Student: Which surface of the target, an AtaL-like protein from Flavobacteriaceae, does this minibinder cover?

Target: MTNSTIVSNQVKIETTESKLWTLLVDKIRHPEKYISEVLEVEIVSDKDNVVHRKMLIQRGDGKKTIEELITWNEDTGTVMFKMINDPVVNGYVVNQILGTANDLYLDYTMNWFTKDGSPLPKEQMQIAITNACEHTKQIVEEQ

Starting binder: MDEEDRRDLEALEAALEAADSDDDDAPVKVVFSPDVPPPFTLIFSRRTVLLLMEILRELERRR

Backbone model:
């Protein structure tokens, strides 16, 4: 039985789908441009539309390596980040473009769970996903 | 193998078995987390699904 925690945030995007998609794909290989906590990025492999990425991030007063398998589908406007090799947590984050040209939205959904079944801090996770989604909106609308 | 990695591999395998085509560019519907409503459904190319499975299996062998 999986004890997953799901949090999401959806924002209206006041710019073009093309600009939004370009940003979401750029963030895969260059997360340091969009995430201030990123200290180092290593692209372990990059083949077809699958990227294996390691990031060193500032987490509070310490540092943490996040390792992900990332893939995307432009036709559906979807990017998936799958957590791998983490000793404590597993799961994924999905960036999803929704709506139409006149009514465009960006959804970030995080579905995480601990490997030992202990609970995750849902309120802190919600704050993090909300901030990330809103920050993406801010950046893409300034382009 | 981590239970969640096994679940992900099973979802990818099931998606390939359900696919109508063996073409590398054919869309494959993957259902992640079927036990957590709403089900988490994503569409990738067959080539992408095969590559994800290859990488996940290789990571398990290295543990």
């Amino acid at each position: 039985m999986t004890n997953s925690t799901i949090v999401s945030n959806q924002v209206k995007i006041e710019t073009t789908e093309s600009k939004l998609w370009t940003l979401l794909v750029d963030k895969i290989r260059h997360p340091e441009k969009y995430i201030s906590e990123v200290l180092e990025v290593e692209i372990v492999s990059d083949k077809d539309n699958v990227v294996h990425r390691k990031m060193l991030i500032q987490r509070g007063d310490g540092k943490k390596t996040i390792e992900e398998l990332i893939t995307w589908n432009e036709d559906t406007g979807t990017v998936m980040f799958k957590m791998i090799n983490d000793p404590v947590v597993n799961g994924y984050v999905v960036n999803q473009i929704l709506g139409t040209a006149n009514d465009l939205y960006l959804d970030y959904t995080m579905n995480w769970f601990t490997k030992d079944g202990s609970p995750l801090p849902k309120e802190q996770m919600q704050i993090a996903i909300t901030n990330a989604c809103e920050h993406t909106k801010q950046i893409v609308e300034e382009q | 193998m981590d239970e969640e990695d096994r679940r992900d591999l099973e979802a990818l395998e099931a998606a390939l078995e359900a696919a109508d085509s063996d073409d590398d560019d054919a869309p494959v519907k993957v259902v992640f987390s079927p036990d957590v409503p709403p089900p988490f459904t994503l569409i990738f190319s067959r080539r992408t699904v095969l590559l994800l499975m290859e990488i996940l299996r290789e990571l398990e062998r290295r543990r």

Tutor: Mostly a face of β-strands and the loops around it. The binder's strands lie against the target's Met80, Tyr92 and Val94. Its first helix meets Lys82, Asn90 and Phe113, and its second runs past Asp48, Val50 and Leu69. All structures and effects here are computed predictions, untested by experiment. Each step is compared with the current lead, initially the starting binder.

Student: Briefly, what does M53R do to predicted binding?

Tutor: It impairs it. The binder's Met53, in the second helix, has no stable contact with the target, and with arginine the model cannot place the binder confidently. The contacts don't explain this, though a charge here might disturb the binder's own fold. We keep methionine.

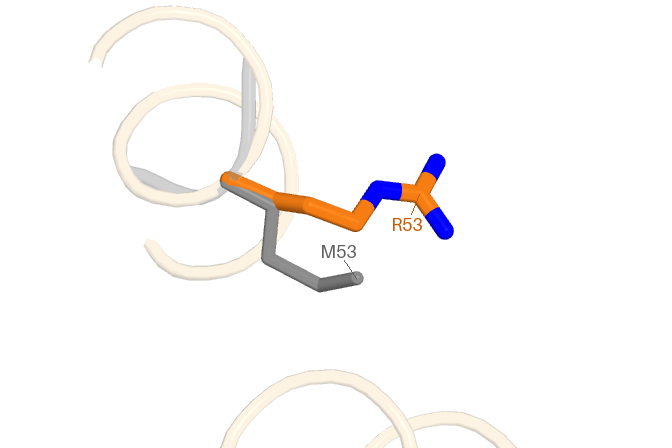
M53R, with no target residue near enough to draw; close-ups show the old side chain in gray, the new in orange and target residues in blue. Throughout, dashed lines are the polar contacts of just the one model drawn; only those that persist from model to model count as bonds in the text.

Student: Would L59Y strengthen the binder's grip?

Tutor: No, it is predicted to weaken it. Leu59, late in the same helix, only grazes the target's His52, Ile84 and Asn85. With tyrosine there is no reliable pose to inspect, so it is only a guess that the ring is too bulky. Leucine stays.

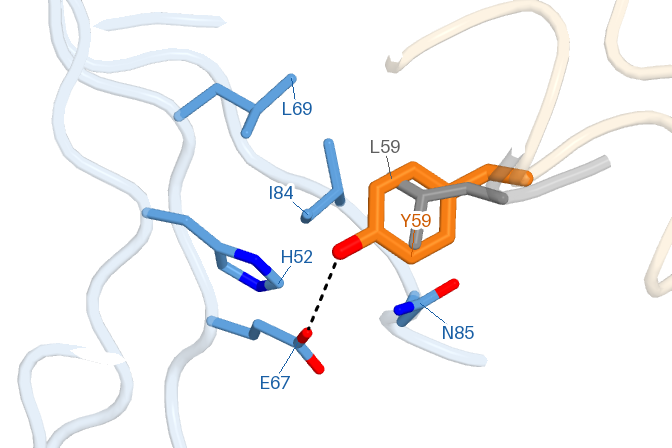
L59Y beside the target's His52, Leu69, Ile84 and Asn85.

Student: For D24P/D35Q, which way does binding move?

Tutor: Upward, and by a large predicted margin. Both are loop positions where aspartate has no lasting target contact. Pro24 has none either, and Gln35 just brushes the target's Thr2. Elsewhere, the binder's Phe32 gains contact with Lys82, Phe40 with Gln96, and Phe44 with Trp72. Stiffening a loop or shedding negative charge might help, but neither mutation can be credited alone. The pair becomes the current lead.

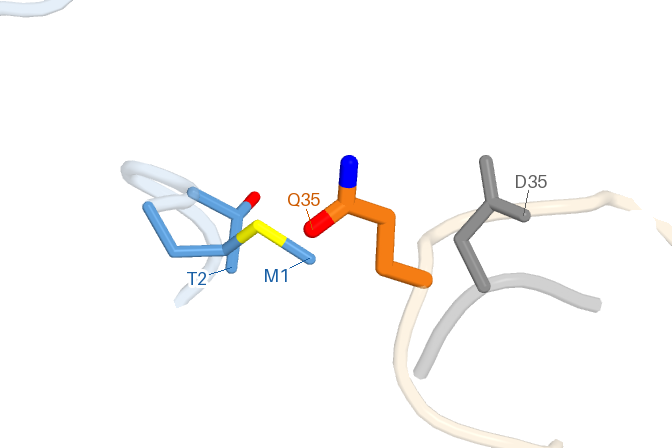
D35Q near the target's Met1 and Thr2.

Student: With V36G, would you call the result a stronger or weaker binder?

Tutor: Stronger, in the model. The binder's loop residue Val36 rests against the target's Ile6, and glycine gives that up. The pose shifts: the binder's Asp5 forms a salt bridge with Lys82, and Asp8 touches and hydrogen-bonds to Tyr92, while Phe32 leaves Lys82 and Tyr92, and Phe40 leaves Gln96. Glycine's flexibility may let this particular design settle differently. It is carried forward.

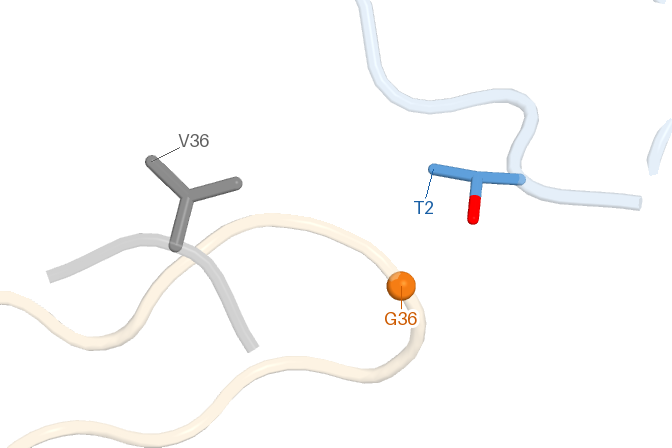
V36G near the target's Thr2, with the old binder laid onto the new pose.

Student: Would E4N count as affinity-maturing?

Tutor: Yes, it improves predicted affinity. In the binder's first helix, Glu4 lies against the target's Asn90 and Phe113. Asparagine keeps those contacts and adds a hydrogen bond to Tyr92, which its shorter, neutral side chain seems well placed to make. The binder's Leu52 also picks up Leu69. Asn4 joins the current lead.

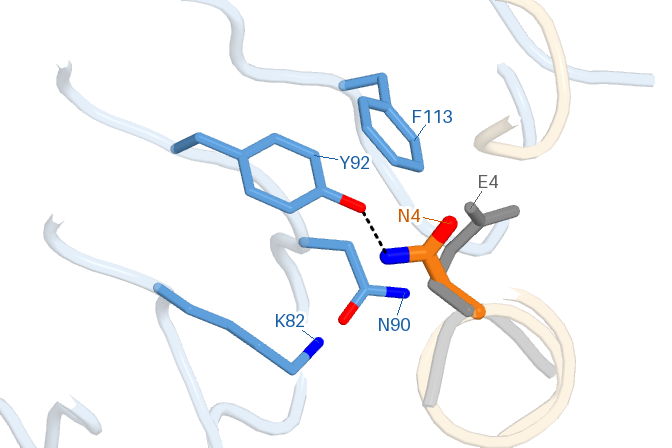
E4N among the target's Lys82, Asn90, Tyr92 and Phe113.

Student: What about L42F/L52M and binding?

Tutor: The pair is predicted to impair it severely. On the binder's second strand, Leu42 sits against the target's Thr78, Met80 and Val94; phenylalanine trades Thr78 for Tyr92. In the second helix, Leu52 touches Leu69 and Thr71, while methionine keeps only Leu69. The pose moves, and despite some new contacts, the binder's Asn4 loses both Tyr92 and Phe113. The ring may crowd the strand, but either mutation could be responsible. Both are dropped.

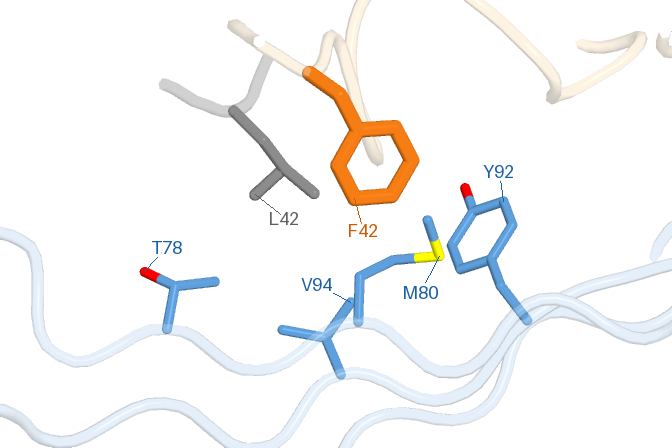
L42F against the target's Thr78, Met80, Tyr92 and Val94.

Student: Would L51R tighten the binder's hold?

Tutor: Yes, the model has it strengthening binding. Leu51, in the second helix, touches the target's Lys47 and Val50. Arginine keeps both, reaches Asp48 and hydrogen-bonds to Ser45. The binder's Arg47 also gains a salt bridge with Asp48, though Thr48 and Leu52 lose touch with the target's Thr71. This edge probably suits a long side chain with a nonpolar stem and a polar tip. The current lead takes Arg51.

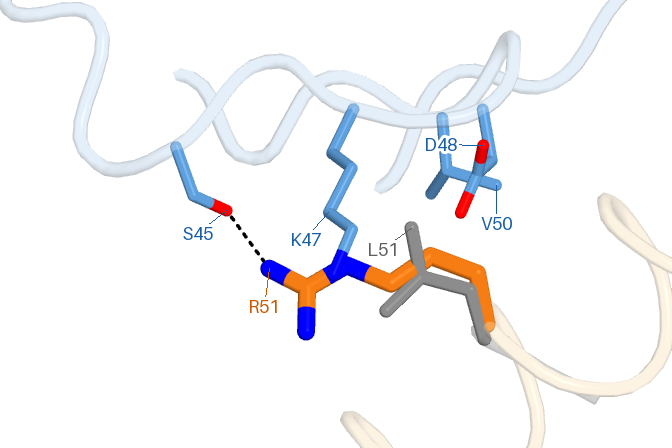
L51R beside the target's Ser45, Lys47, Asp48 and Val50.

Student: For G36V, which puts the valine back, what is the direction of any change?

Tutor: There is no clear change in predicted binding. By now the backbone of the binder's Gly36 hydrogen-bonds to the target's Asn111. Valine replaces that with contacts to Thr2, Ser4 and Phe113, apparently an even trade. Glycine's earlier advantage therefore seems to depend on the rest of the design. It stays.

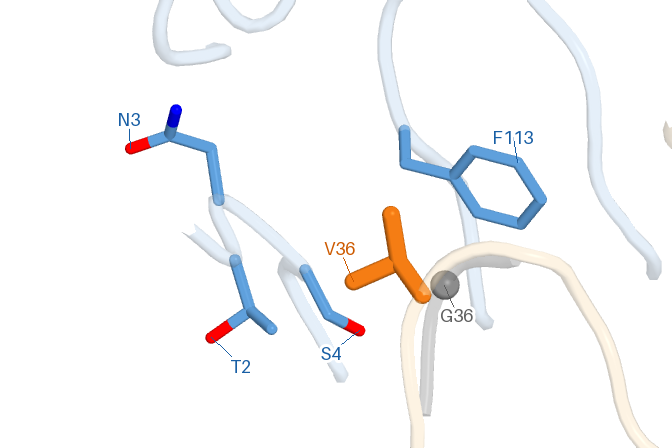
G36V near the target's Thr2, Asn3, Ser4 and Phe113.

Student: Does F44L give a stronger or weaker binder?

Tutor: Neither; the prediction is comparable to before. Phe44, on the binder's second strand, spans the target's Thr71, Trp72 and Met80, whereas leucine reaches only Thr71. The binder's Phe32 also loses Met80. New backbone hydrogen bonds, from its Gly36 to Ser4 and Pro37 to Asn111, may compensate. We keep phenylalanine.

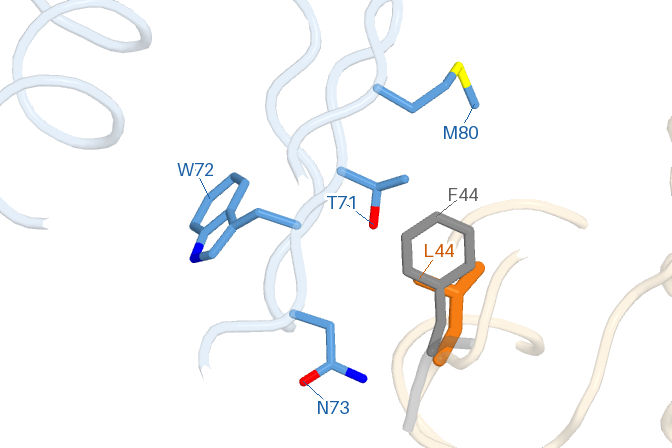
F44L beside the target's Thr71, Trp72, Asn73 and Met80.

Student: Would R63I mature the affinity?

Tutor: No, computed affinity stays flat. Arg63, the binder's last residue, hydrogen-bonds to the target's Asn85, and isoleucine makes no persistent contact. A bond at an exposed chain end may be worth little, since water can take its place. The current lead is unchanged.

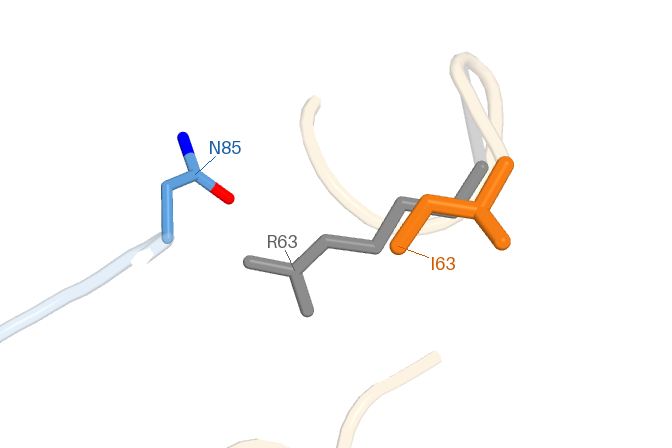
R63I near the target's Asn85.

Student: In brief, how does N4S/D8F affect binding?

Tutor: It greatly impairs predicted binding. Both sit in the binder's first helix. Serine still touches the target's Asn90 and Phe113 but lacks Asn4's hydrogen bond to Tyr92. Asp8 has a salt bridge with Lys82 and its own hydrogen bond to Tyr92; phenylalanine can make neither and simply leans on Met80 and Lys82. Losing this polar network is a plausible cause, though the blame can't be divided between the mutations. Neither is kept.

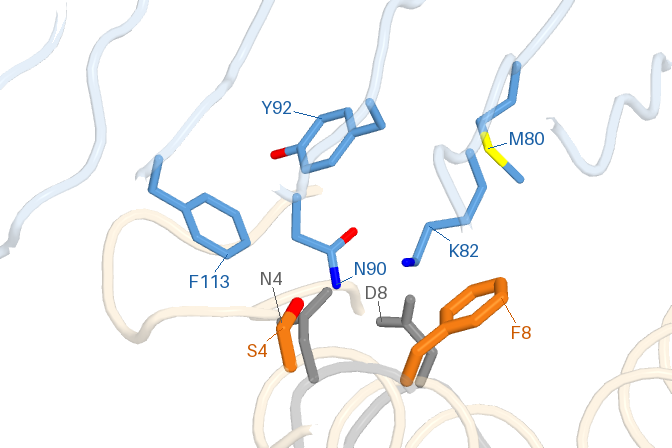
N4S/D8F among the target's Met80, Lys82, Asn90, Tyr92 and Phe113.

Student: Would L42Y strengthen the grip?

Tutor: No, a weaker grip is expected. Tyrosine hydrogen-bonds to the target's Thr78 side chain and to the backbone of Thr78 and Met80, but loses the leucine's contact with Val94. The binder's Pro38 also comes away from Ile6, and Phe44 from Trp72. Both designs with a ring at position 42 fare worse, suggesting that fit matters more here than added hydrogen bonds. Leucine remains.

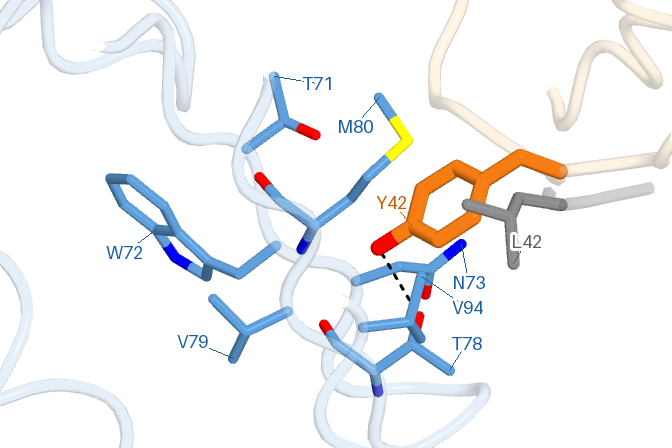
L42Y with the target's Thr78, Met80, Val94 and their neighbors.

Student: Which way does binding go with R47N/R51Y?

Tutor: In neither direction, by the prediction. In the binder's second helix, Asn47 still touches the target's Asp48 but lacks arginine's salt bridge. Tyr51 loses Asp48 yet, like Arg51, contacts Lys47 and Val50 and hydrogen-bonds to Ser45. Reaching Ser45 may matter more than positive charge, although the two mutations could mask each other. Both arginines stay.

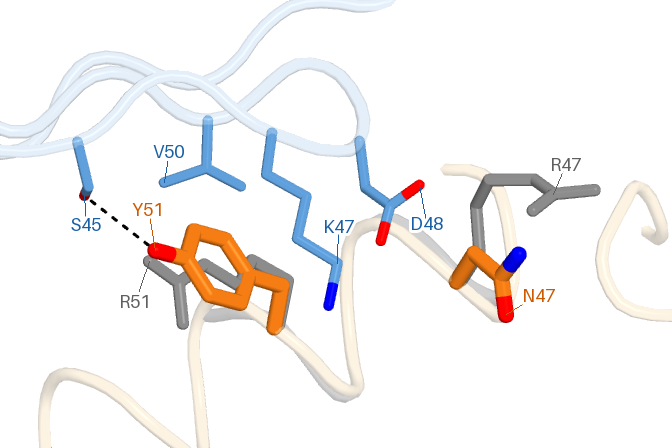
R47N/R51Y beside the target's Ser45, Lys47, Asp48 and Val50.

Student: And with N4H, is the binder stronger or weaker?

Tutor: Weaker, as modelled. Histidine keeps the contacts with the target's Asn90 and Phe113 but misses the hydrogen bond to Tyr92. Glutamate and serine miss it too, which supports the idea that asparagine has the length and geometry for this spot in the first helix. Asn4 is retained.

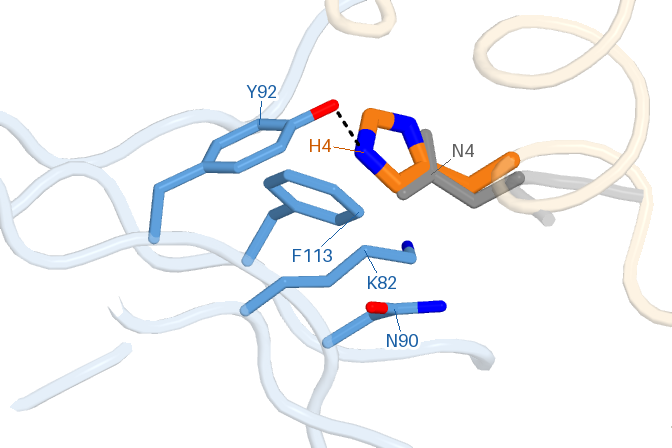
N4H among the target's Lys82, Asn90, Tyr92 and Phe113.

Student: Is F44M an affinity-maturing mutation?

Tutor: No, predicted affinity is about level. Methionine only skims the target's Thr71 and Asn73, giving up the ring's contacts with Trp72 and Met80. The same backbone hydrogen bonds appear in the binder's loop as with leucine, again perhaps offsetting the loss. Phe44 stays, though the ring looks dispensable.

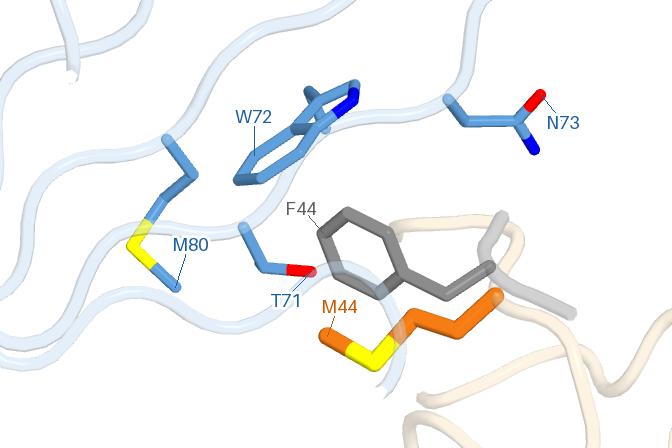
F44M beside the target's Thr71, Trp72, Asn73 and Met80.

Student: R63L and binding, in short?

Tutor: No appreciable effect is predicted. Like isoleucine, leucine at the binder's tail loses the hydrogen bond to the target's Asn85 and finds nothing to replace it. That bond again appears to add little. The current lead stands.

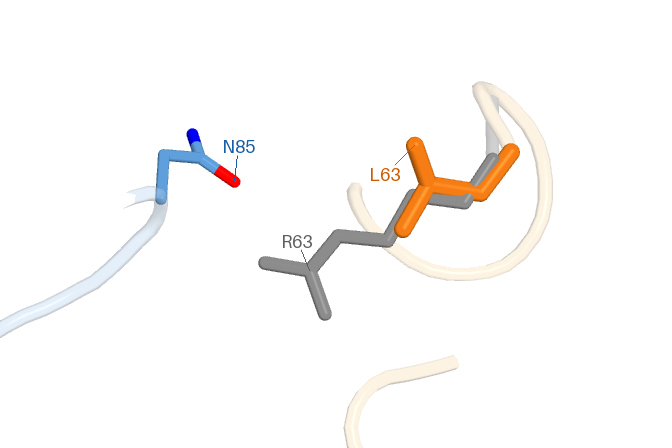
R63L near the target's Asn85.

Student: Would Q35K strengthen the binder's hold on the target?

Tutor: No, modelled binding stays roughly where it was. The binder's loop residue Gln35 now rests against the target's Phe113, which lysine only brushes. Elsewhere, the binder's Asp8 gains closer contact with Lys82, and Arg47 loses its salt bridge with Asp48. These changes seem minor or mutually cancelling, and glutamine stays.

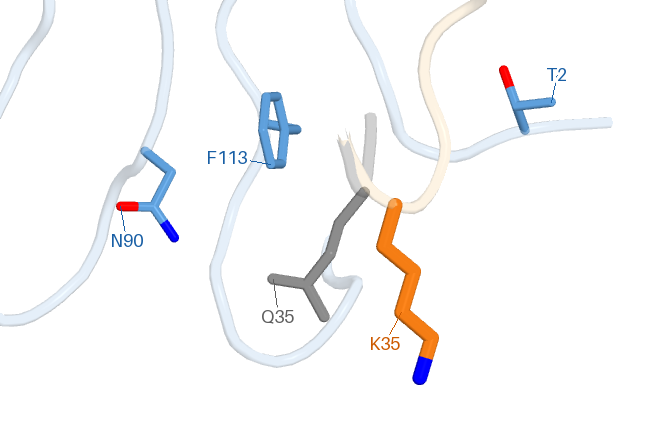
Q35K near the target's Thr2, Asn90 and Phe113.

Student: Which design comes out best overall?

Tutor: The one carrying E4N/D24P/D35Q/V36G/L51R. Its predicted binding is far better than the starting binder's, and its interface is modelled with confidence.

Final binder: MDENDRRDLEALEAALEAADSDDPDAPVKVVFSPQGPPPFTLIFSRRTVLRLMEILRELERRR

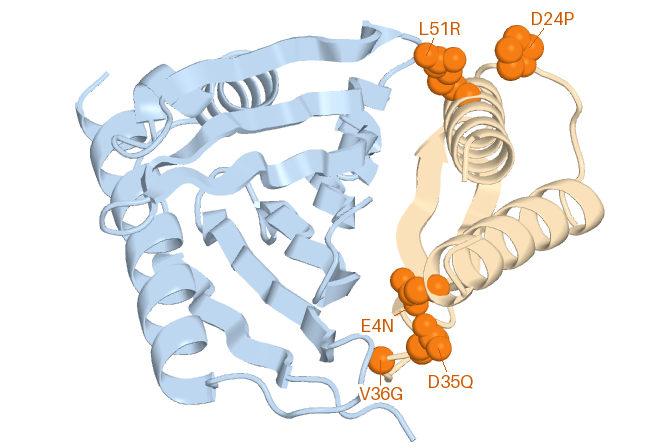
The whole final complex, with the target pale blue, the binder pale orange and the side chains that differ from the start as orange spheres.

Student: So what does this target want from a binder?

Tutor: The predictions favor a nonpolar center with well-placed polar groups around it. The binder's Phe32, Phe40 and Leu42 cover the target's Met80 region, with leucine preferred over a ring at 42. Its Leu52, Ile55 and Leu56 cover Val50 and Leu69, though none is varied alone.

In the first helix, the predictions favor asparagine at 4, bonded to the target's Tyr92, and keeping the aspartates at 5 and 8 that pair with Lys82. Position 51 seems to suit a long side chain that lies along Lys47 and Val50 and bonds to Ser45. Pro24 and Gln35 are favored as a pair, while positions 36, 44 and 63 tolerate the alternatives tried in the later designs.

They argue against arginine at 53, tyrosine at 42 or 59, histidine at 4, and the pairs L42F/L52M and N4S/D8F. Above all, avoid disrupting the hydrogen bonds to Tyr92, since both of the largest predicted losses involve them.